User: The target is a TlpA disulfide reductase family protein from Odoribacter.

Target sequence: MAAQAPDFTLPTPDGGQVSLYSVKGKLKIIDFWASWCGPCRMENPNMVKLYDDFKDKGLAVISVSLDERKAAWTQAIQKDGMPWVHVSDLKGWKSEVVKLYNVDSVPCILVLDENNRILAKNIRAEKLRAFVEERLGK

Starting minibinder: QDEMYRRMERELREFIRENNGNVSPEDFMRWFFRRFGLNPDGDFGRFTRRDYDRLIDRDEFDLFQYLMDFYLYLIYR

Predicted structure:
Amino acid sequence: MAAQAPDFTLPTPDGGQVSLYSVKGKLKIIDFWASWCGPCRMENPNMVKLYDDFKDKGLAVISVSLDERKAAWTQAIQKDGMPWVHVSDLKGWKSEVVKLYNVDSVPCILVLDENNRILAKNIRAEKLRAFVEERLGK
Amino acid sequence: QDEMYRRMERELREFIRENNGNVSPEDFMRWFFRRFGLNPDGDFGRFTRRDYDRLIDRDEFDLFQYLMDFYLYLIYR
């Protein structure tokens, strides 16, 4: 029995509110990252390519930032070209969602089905692409 | 006064040059943490809460973030 990912609702860069459960997709990726996280920044291009390839085949991404400074967060989104949903409470490691998901390092990703059941955790870029391709097609 | 930042920029440029531009984010993390006498808790492809706390405690987080942005500029320009 796959565990259910808990819902959360966090602000977007422009001041809106988005919940995990409001983000729809056949596969959904939760991506915990930060602008100051070097390994995250180097993996972001891989996620951008994956999203571009599969956004019309049912892949959704929601990135949750552990930034504490809004300007750094939004500038990194722009520089890395990440056009999907982004949220943050700007509380870093003290974020309730970080605690809820027991995130102790970044990058940290979860792959969910359309019903928010957890299918995989922390699979790397090549394995992540293979996982998505297997379920959504090439 | 940005003399420390300028010195670190020169050292990072030299590190990248010595490796013919083949410096992964893991290599950058290794270089930076060793330069400041730190050892990461995980592999160099992850940044842990403890790694973050060490940089904050030593007042080196802003320098780390600056050099990471500079590294990305040098690698992806």

All structures and effects of sequence changes discussed here are inferred by computation, not measured.

What does Y52L do to the binder?

Expert: It is predicted to be very damaging. Binder Y52 hydrogen-bonds to target E68 and rests against target W93. Leucine lacks both the hydroxyl and the ring, which may explain why no reliable complex emerges. The starting design remains the running best.

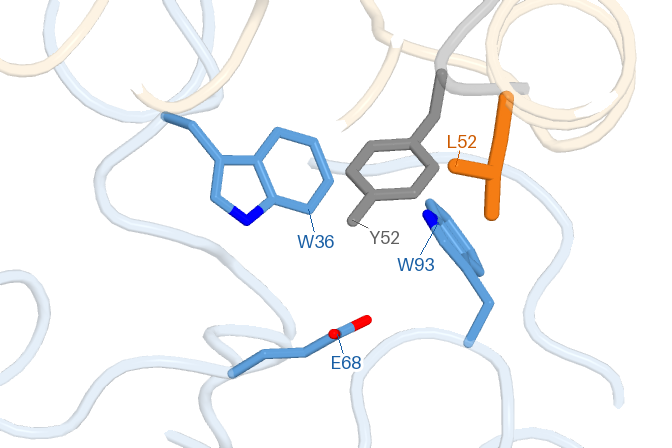
Y52L beside target W36, E68 and W93, with the old side chain gray, the new one orange and target residues blue. Throughout, dashed lines are the polar contacts of just the one model drawn; the discussion ignores those that don't recur across predictions.

User: What about F47Y+Y52F?

Expert: The calculation strongly disfavors the pair and finds no convincing pose. Binder F47 lies against target W36 and C37, and its backbone hydrogen-bonds with that of target V106. The design adds a hydroxyl there and removes the one at position 52, so either could be responsible.

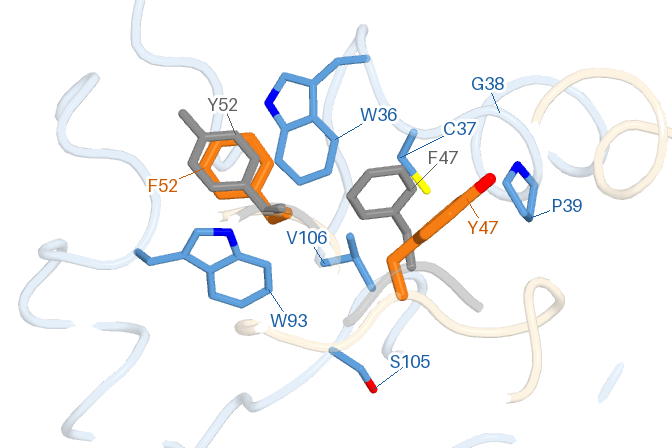
F47Y+Y52F near target W36, C37, W93 and V106.

User: And F47Y alone?

Expert: This too is far inferior by the score, with no dependable pose. The added hydroxyl is enough, perhaps because the site is tight or unsuited to polar groups. The effect of Y52F remains unknown.

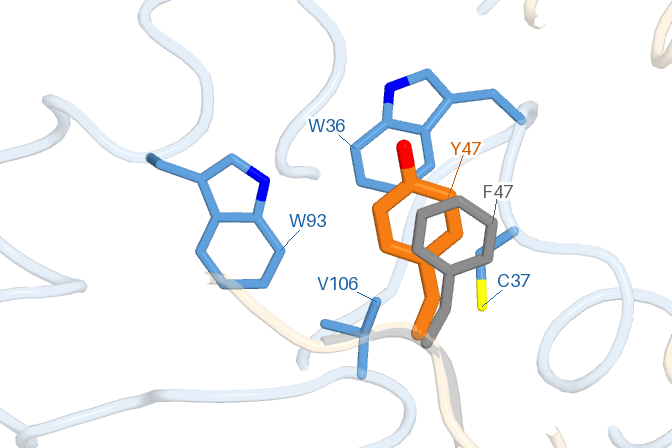
F47Y beside target W36, C37 and V106.

User: How does R49P+M68W+L72Y fare?

Expert: It is predicted to impair binding severely, and its placement is uncertain. Binder R49 packs against target W93 and pairs its backbone with target D104, while binder M68 and L72 touch target G38 and R41. Proline has no backbone NH to donate and the larger rings may crowd the surface, but these effects cannot be separated.

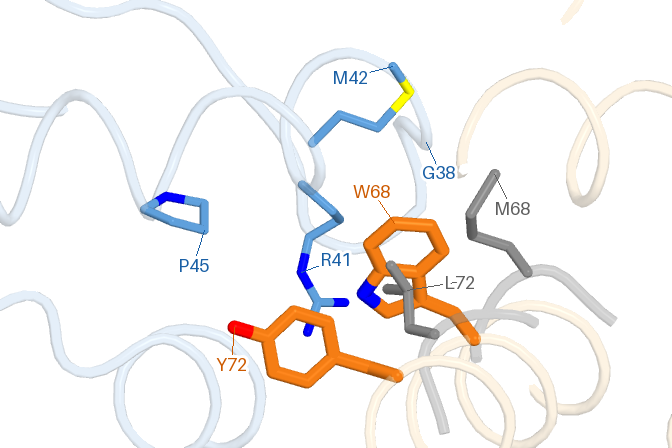
M68W and L72Y near target G38, R41 and M42.

User: What happens with F47K?

Expert: The prediction is a very harmful change, again without a credible complex. Lysine would bring a charge against target W36 and C37, where a nonpolar side chain seems preferred.

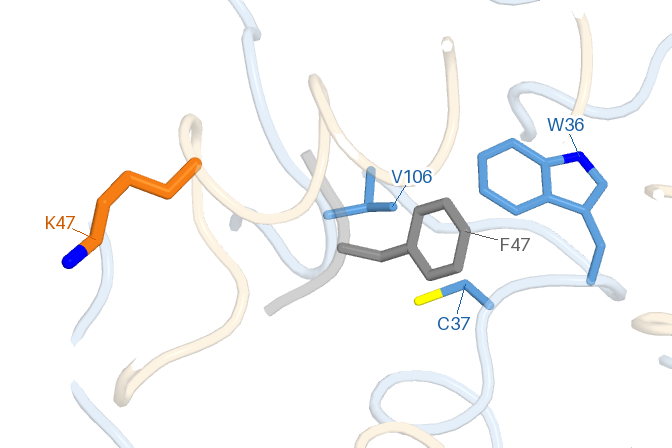
F47K laid onto the earlier design's pose, beside target W36, C37 and V106.

User: And G45T?

Expert: G45T is predicted to improve binding and becomes the running best. The glycine only grazes target P39 and P107, whereas the threonine makes a backbone hydrogen bond to target R124. Threonine is less flexible and may hold the binder's loop in position for that bond.

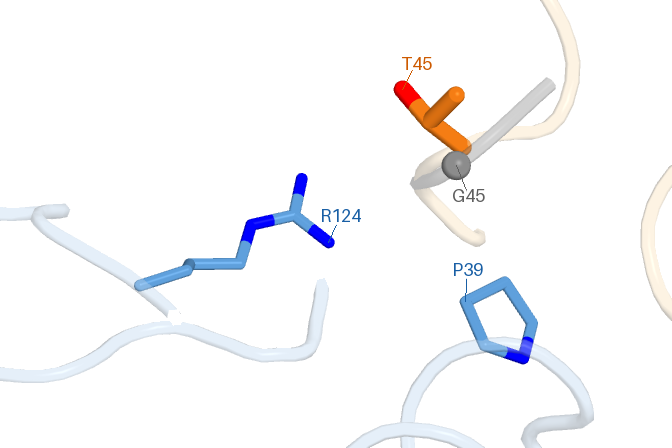
G45T beside target P39 and R124.

User: What does F47M+F61D+D69Y do on top of that?

Expert: It is inferior by the score, so G45T alone is kept. Binder M47 retains the contact with target W36 and the backbone bond to V106 but loses C37. Binder Y69 newly reaches target S35, W36 and A72. However, binder position 61 leaves target W36, and binder T45 loses its bond to R124. These losses may outweigh the gain.

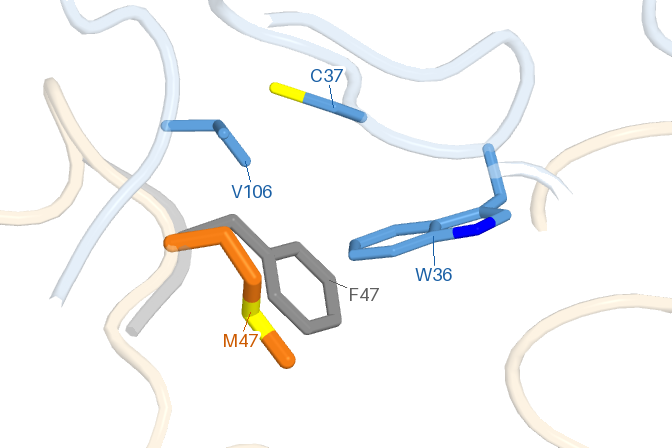
F47M beside target W36, C37 and V106.

User: How about P25V+Y52R+M68S?

Expert: The combination is heavily disfavored by the calculation, with no trustworthy pose. Binder P25 sits against target G38 and M42, while binder M68 only brushes the surface. Binder Y52 packs on target W36 and W93 and bonds to E68. Losing that ring is a plausible cause, though it is not isolated here.

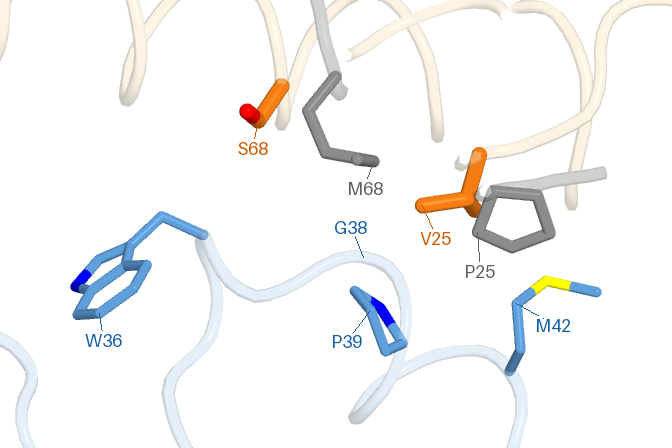
P25V and M68S near target W36, G38, P39 and M42.

User: What about R49E+F64D+R77Y?

Expert: A large impairment of binding is predicted. Binder E49 still touches target W93 but loses the packing and backbone bond with D104, possibly because the two acids repel. Binder position 64 loses a faint contact with target W36, and position 77 has no lasting contact either way. A few new contacts elsewhere do not appear to compensate.

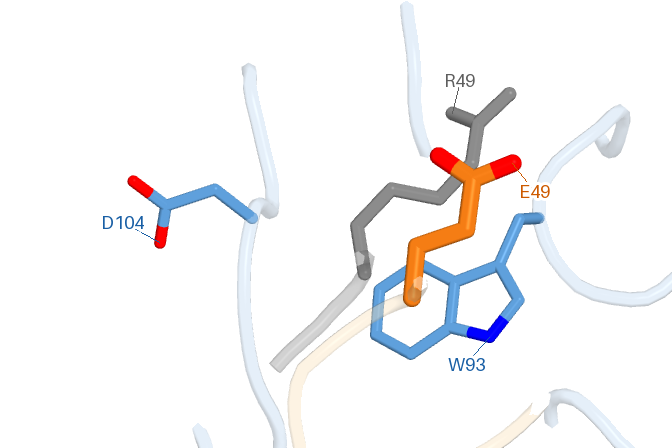
R49E beside target W93 and D104.

User: What does F61D do by itself?

Expert: It is predicted to be harmful. Binder F61 packs against target W36, and the small, charged aspartate holds no contact with the target. This could account for the setback with F47M+F61D+D69Y.

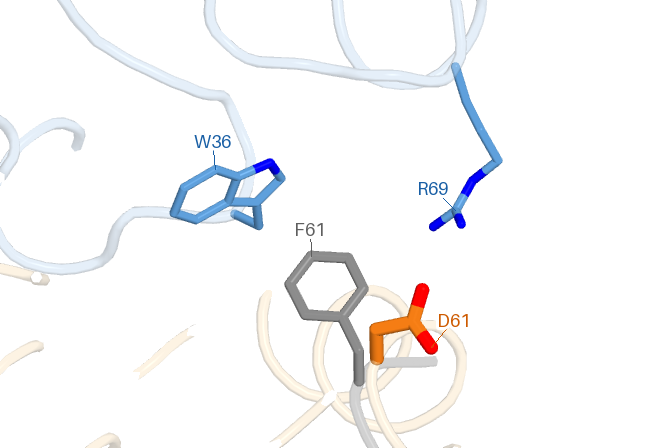
F61D near target W36 and R69.

User: And F44S+R46H+F61W?

Expert: These changes are predicted to be tolerated, with about the same result, so the running best stands. Binder H46 trades a hydrogen bond to target S105 for one to R124, easing a close approach of positive charges, and packs along S105 to P107. Binder W61 keeps target W36 and bonds to E68, while binder Y52 loses both. Position 44 still only skims target P39. Gains and losses may cancel.

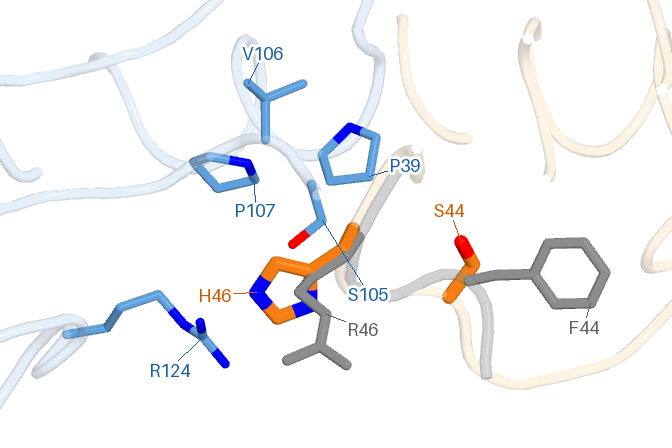
R46H and F44S near target P39, S105, P107 and R124.

User: How does F44L+Q65W+D69E compare?

Expert: It is superior by the score and becomes the running best. Binder W65 packs against target W36, R69 and A72, which the glutamine hardly touches. Binder E69, longer than aspartate, reaches a salt bridge with target R41. Binder L44 stays marginal, and binder Y71 gains target M42, though contacts with G38 and C37 are lost elsewhere. The new packing and charge pair are both plausible contributors.

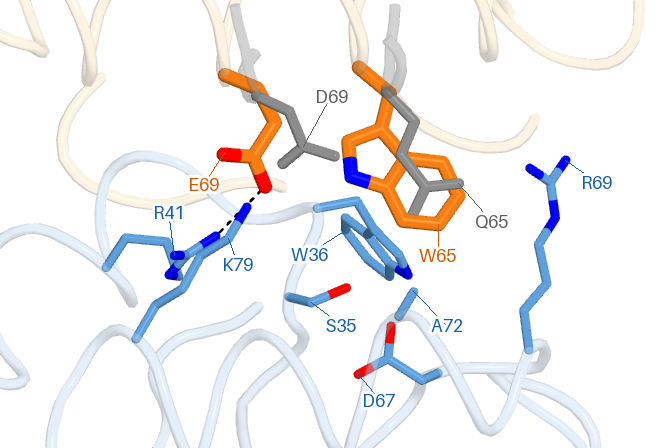
Q65W and D69E near target W36, R41, R69 and A72.

User: What about Y52R alone?

Expert: It is predicted to be severely damaging, leaving no reliable pose. Binder Y52 here packs against target W36 and W93. Since neither arginine nor leucine replaces it, its aromatic ring probably matters.

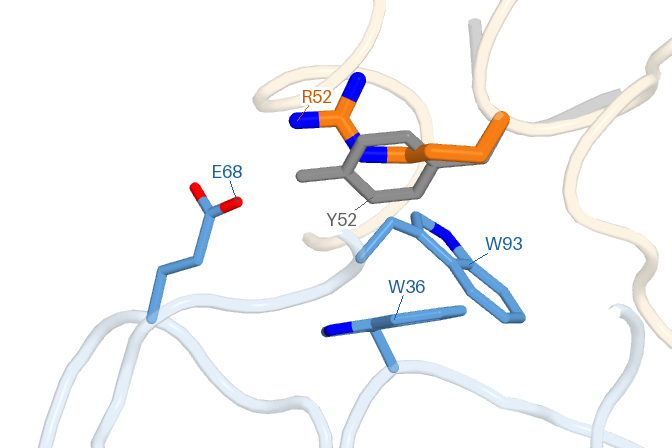
Y52R beside target W36, E68 and W93.

User: And T45N+R49M+F61L?

Expert: The calculation disfavors this by a wide margin and cannot place the binder confidently. Three anchors change together: binder T45 bonds to target R124, binder R49 meets target W93 and D104, and binder F61 covers target W36. No single change can be blamed.

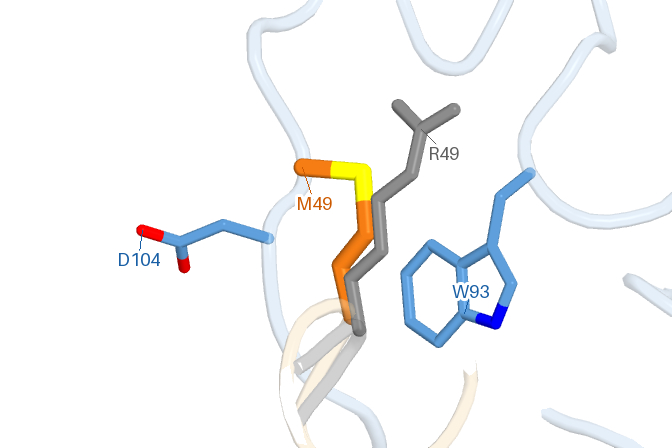
R49M beside target W93 and D104.

User: What comes of F47M+M68L?

Expert: The pair is predicted to be advantageous and is carried forward. Binder M47 keeps target W36 and the backbone bond to V106, and adds C37 and P39. Flexible, nonpolar methionine may fit this site better than a rigid ring. Binder L68 preserves the contacts with target W36 and G38, and binder M29 gains G38. The credit belongs to the pair.

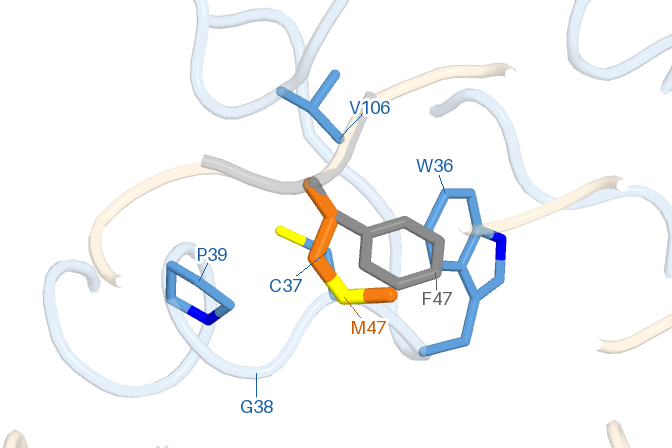
F47M beside target W36, C37, P39 and V106.

User: How about F28S+W65E+L67I?

Expert: This is favored by the calculation and becomes the running best. Binder E65 gives up tryptophan's packing and its hydrogen bond to target S35 for a salt bridge with target R69, although it lies near the acidic D67. Binder S28 largely withdraws from target M42, which binder M29 takes up, and binder T45 regains its backbone bond to R124. Binder I67 makes no stable contact. With such mixed trades, the contacts only partly explain the gain.

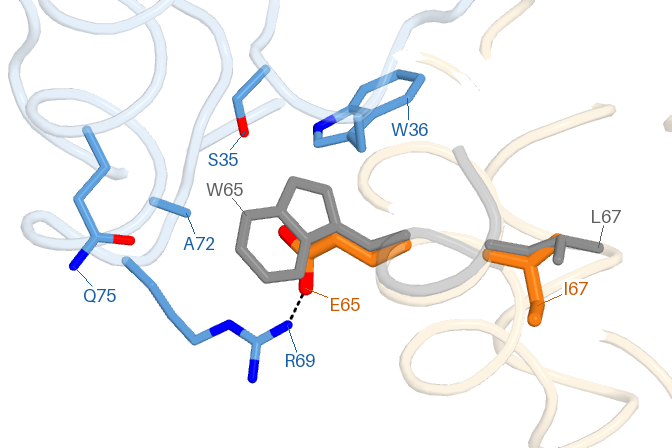
W65E and L67I near target S35, W36, R69 and A72.

User: What does M29L+F61D+D62Q do?

Expert: It is predicted to be very harmful. Binder L29 keeps target G38, P39 and M42, but binder D61 abandons W36, and the neutral Q62 loses the salt bridge with target R69. Binder E69 also loses a bridge to target K79. The broken charge pairs may add to the cost already seen for F61D.

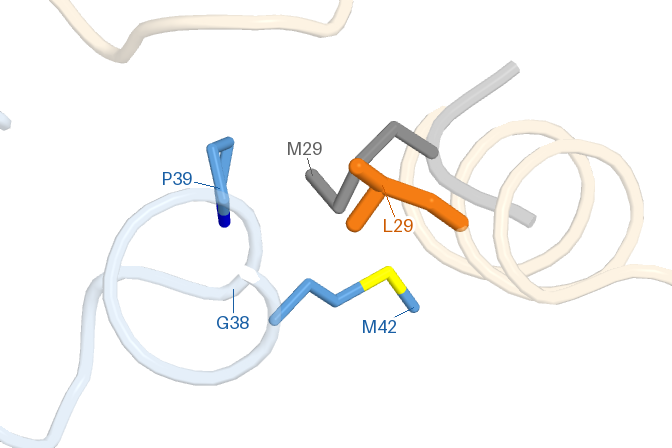
M29L beside target G38, P39 and M42.

User: And F33Y+T45G+E69Y?

Expert: It is predicted to impair binding, so the running best is unchanged. Binder G45 loses the hydrogen bonds to target R124. Binder Y69 exchanges salt bridges with target R41 and K79 for a hydrogen bond to S35, and binder Y33 scarcely reaches target P39. Both losses probably contribute.

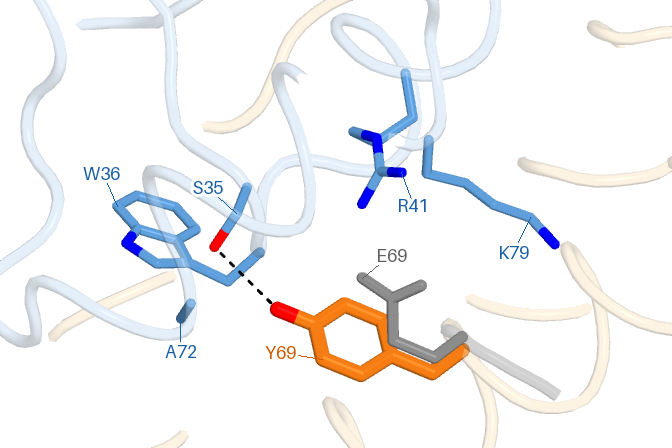
E69Y near target S35, R41 and K79.

User: Which design is best overall, and what does this target want?

Expert: The best carries F28S+F44L+G45T+F47M+Q65E+L67I+M68L+D69E. It is far superior to the start by the score, with a confidently modelled interface.

Its sequence is: QDEMYRRMERELREFIRENNGNVSPEDSMRWFFRRFGLNPDGDLTRMTRRDYDRLIDRDEFDLFEYILEFYLYLIYR

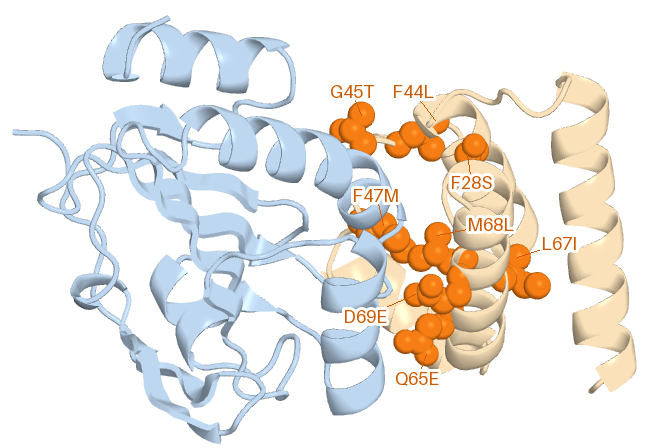
The final complex, with the target pale blue, the binder pale orange and side chains that differ from the start as orange spheres.

The predictions favor nonpolar cover around target W36, C37 and W93: methionine or phenylalanine at binder position 47, tyrosine at 52 and an aromatic ring at 61. Binder M29 and L68 extend that cover over target G38, with M29 also reaching P39 and M42.

They also favor keeping the backbone bonds from binder positions 47 and 49 to target V106 and D104, with threonine at 45 bonding to target R124. Arginine is the safest choice at 49, although its replacements appear only in combinations. Acidic binder residues suit the target's basic ones, with D62 and E65 facing target R69, and binder E69 facing target R41 and K79.

The predictions argue against tyrosine or lysine at binder position 47, leucine or arginine at 52 and aspartate at 61. Combinations that remove the salt bridges at 62 or 69 are disfavored as well.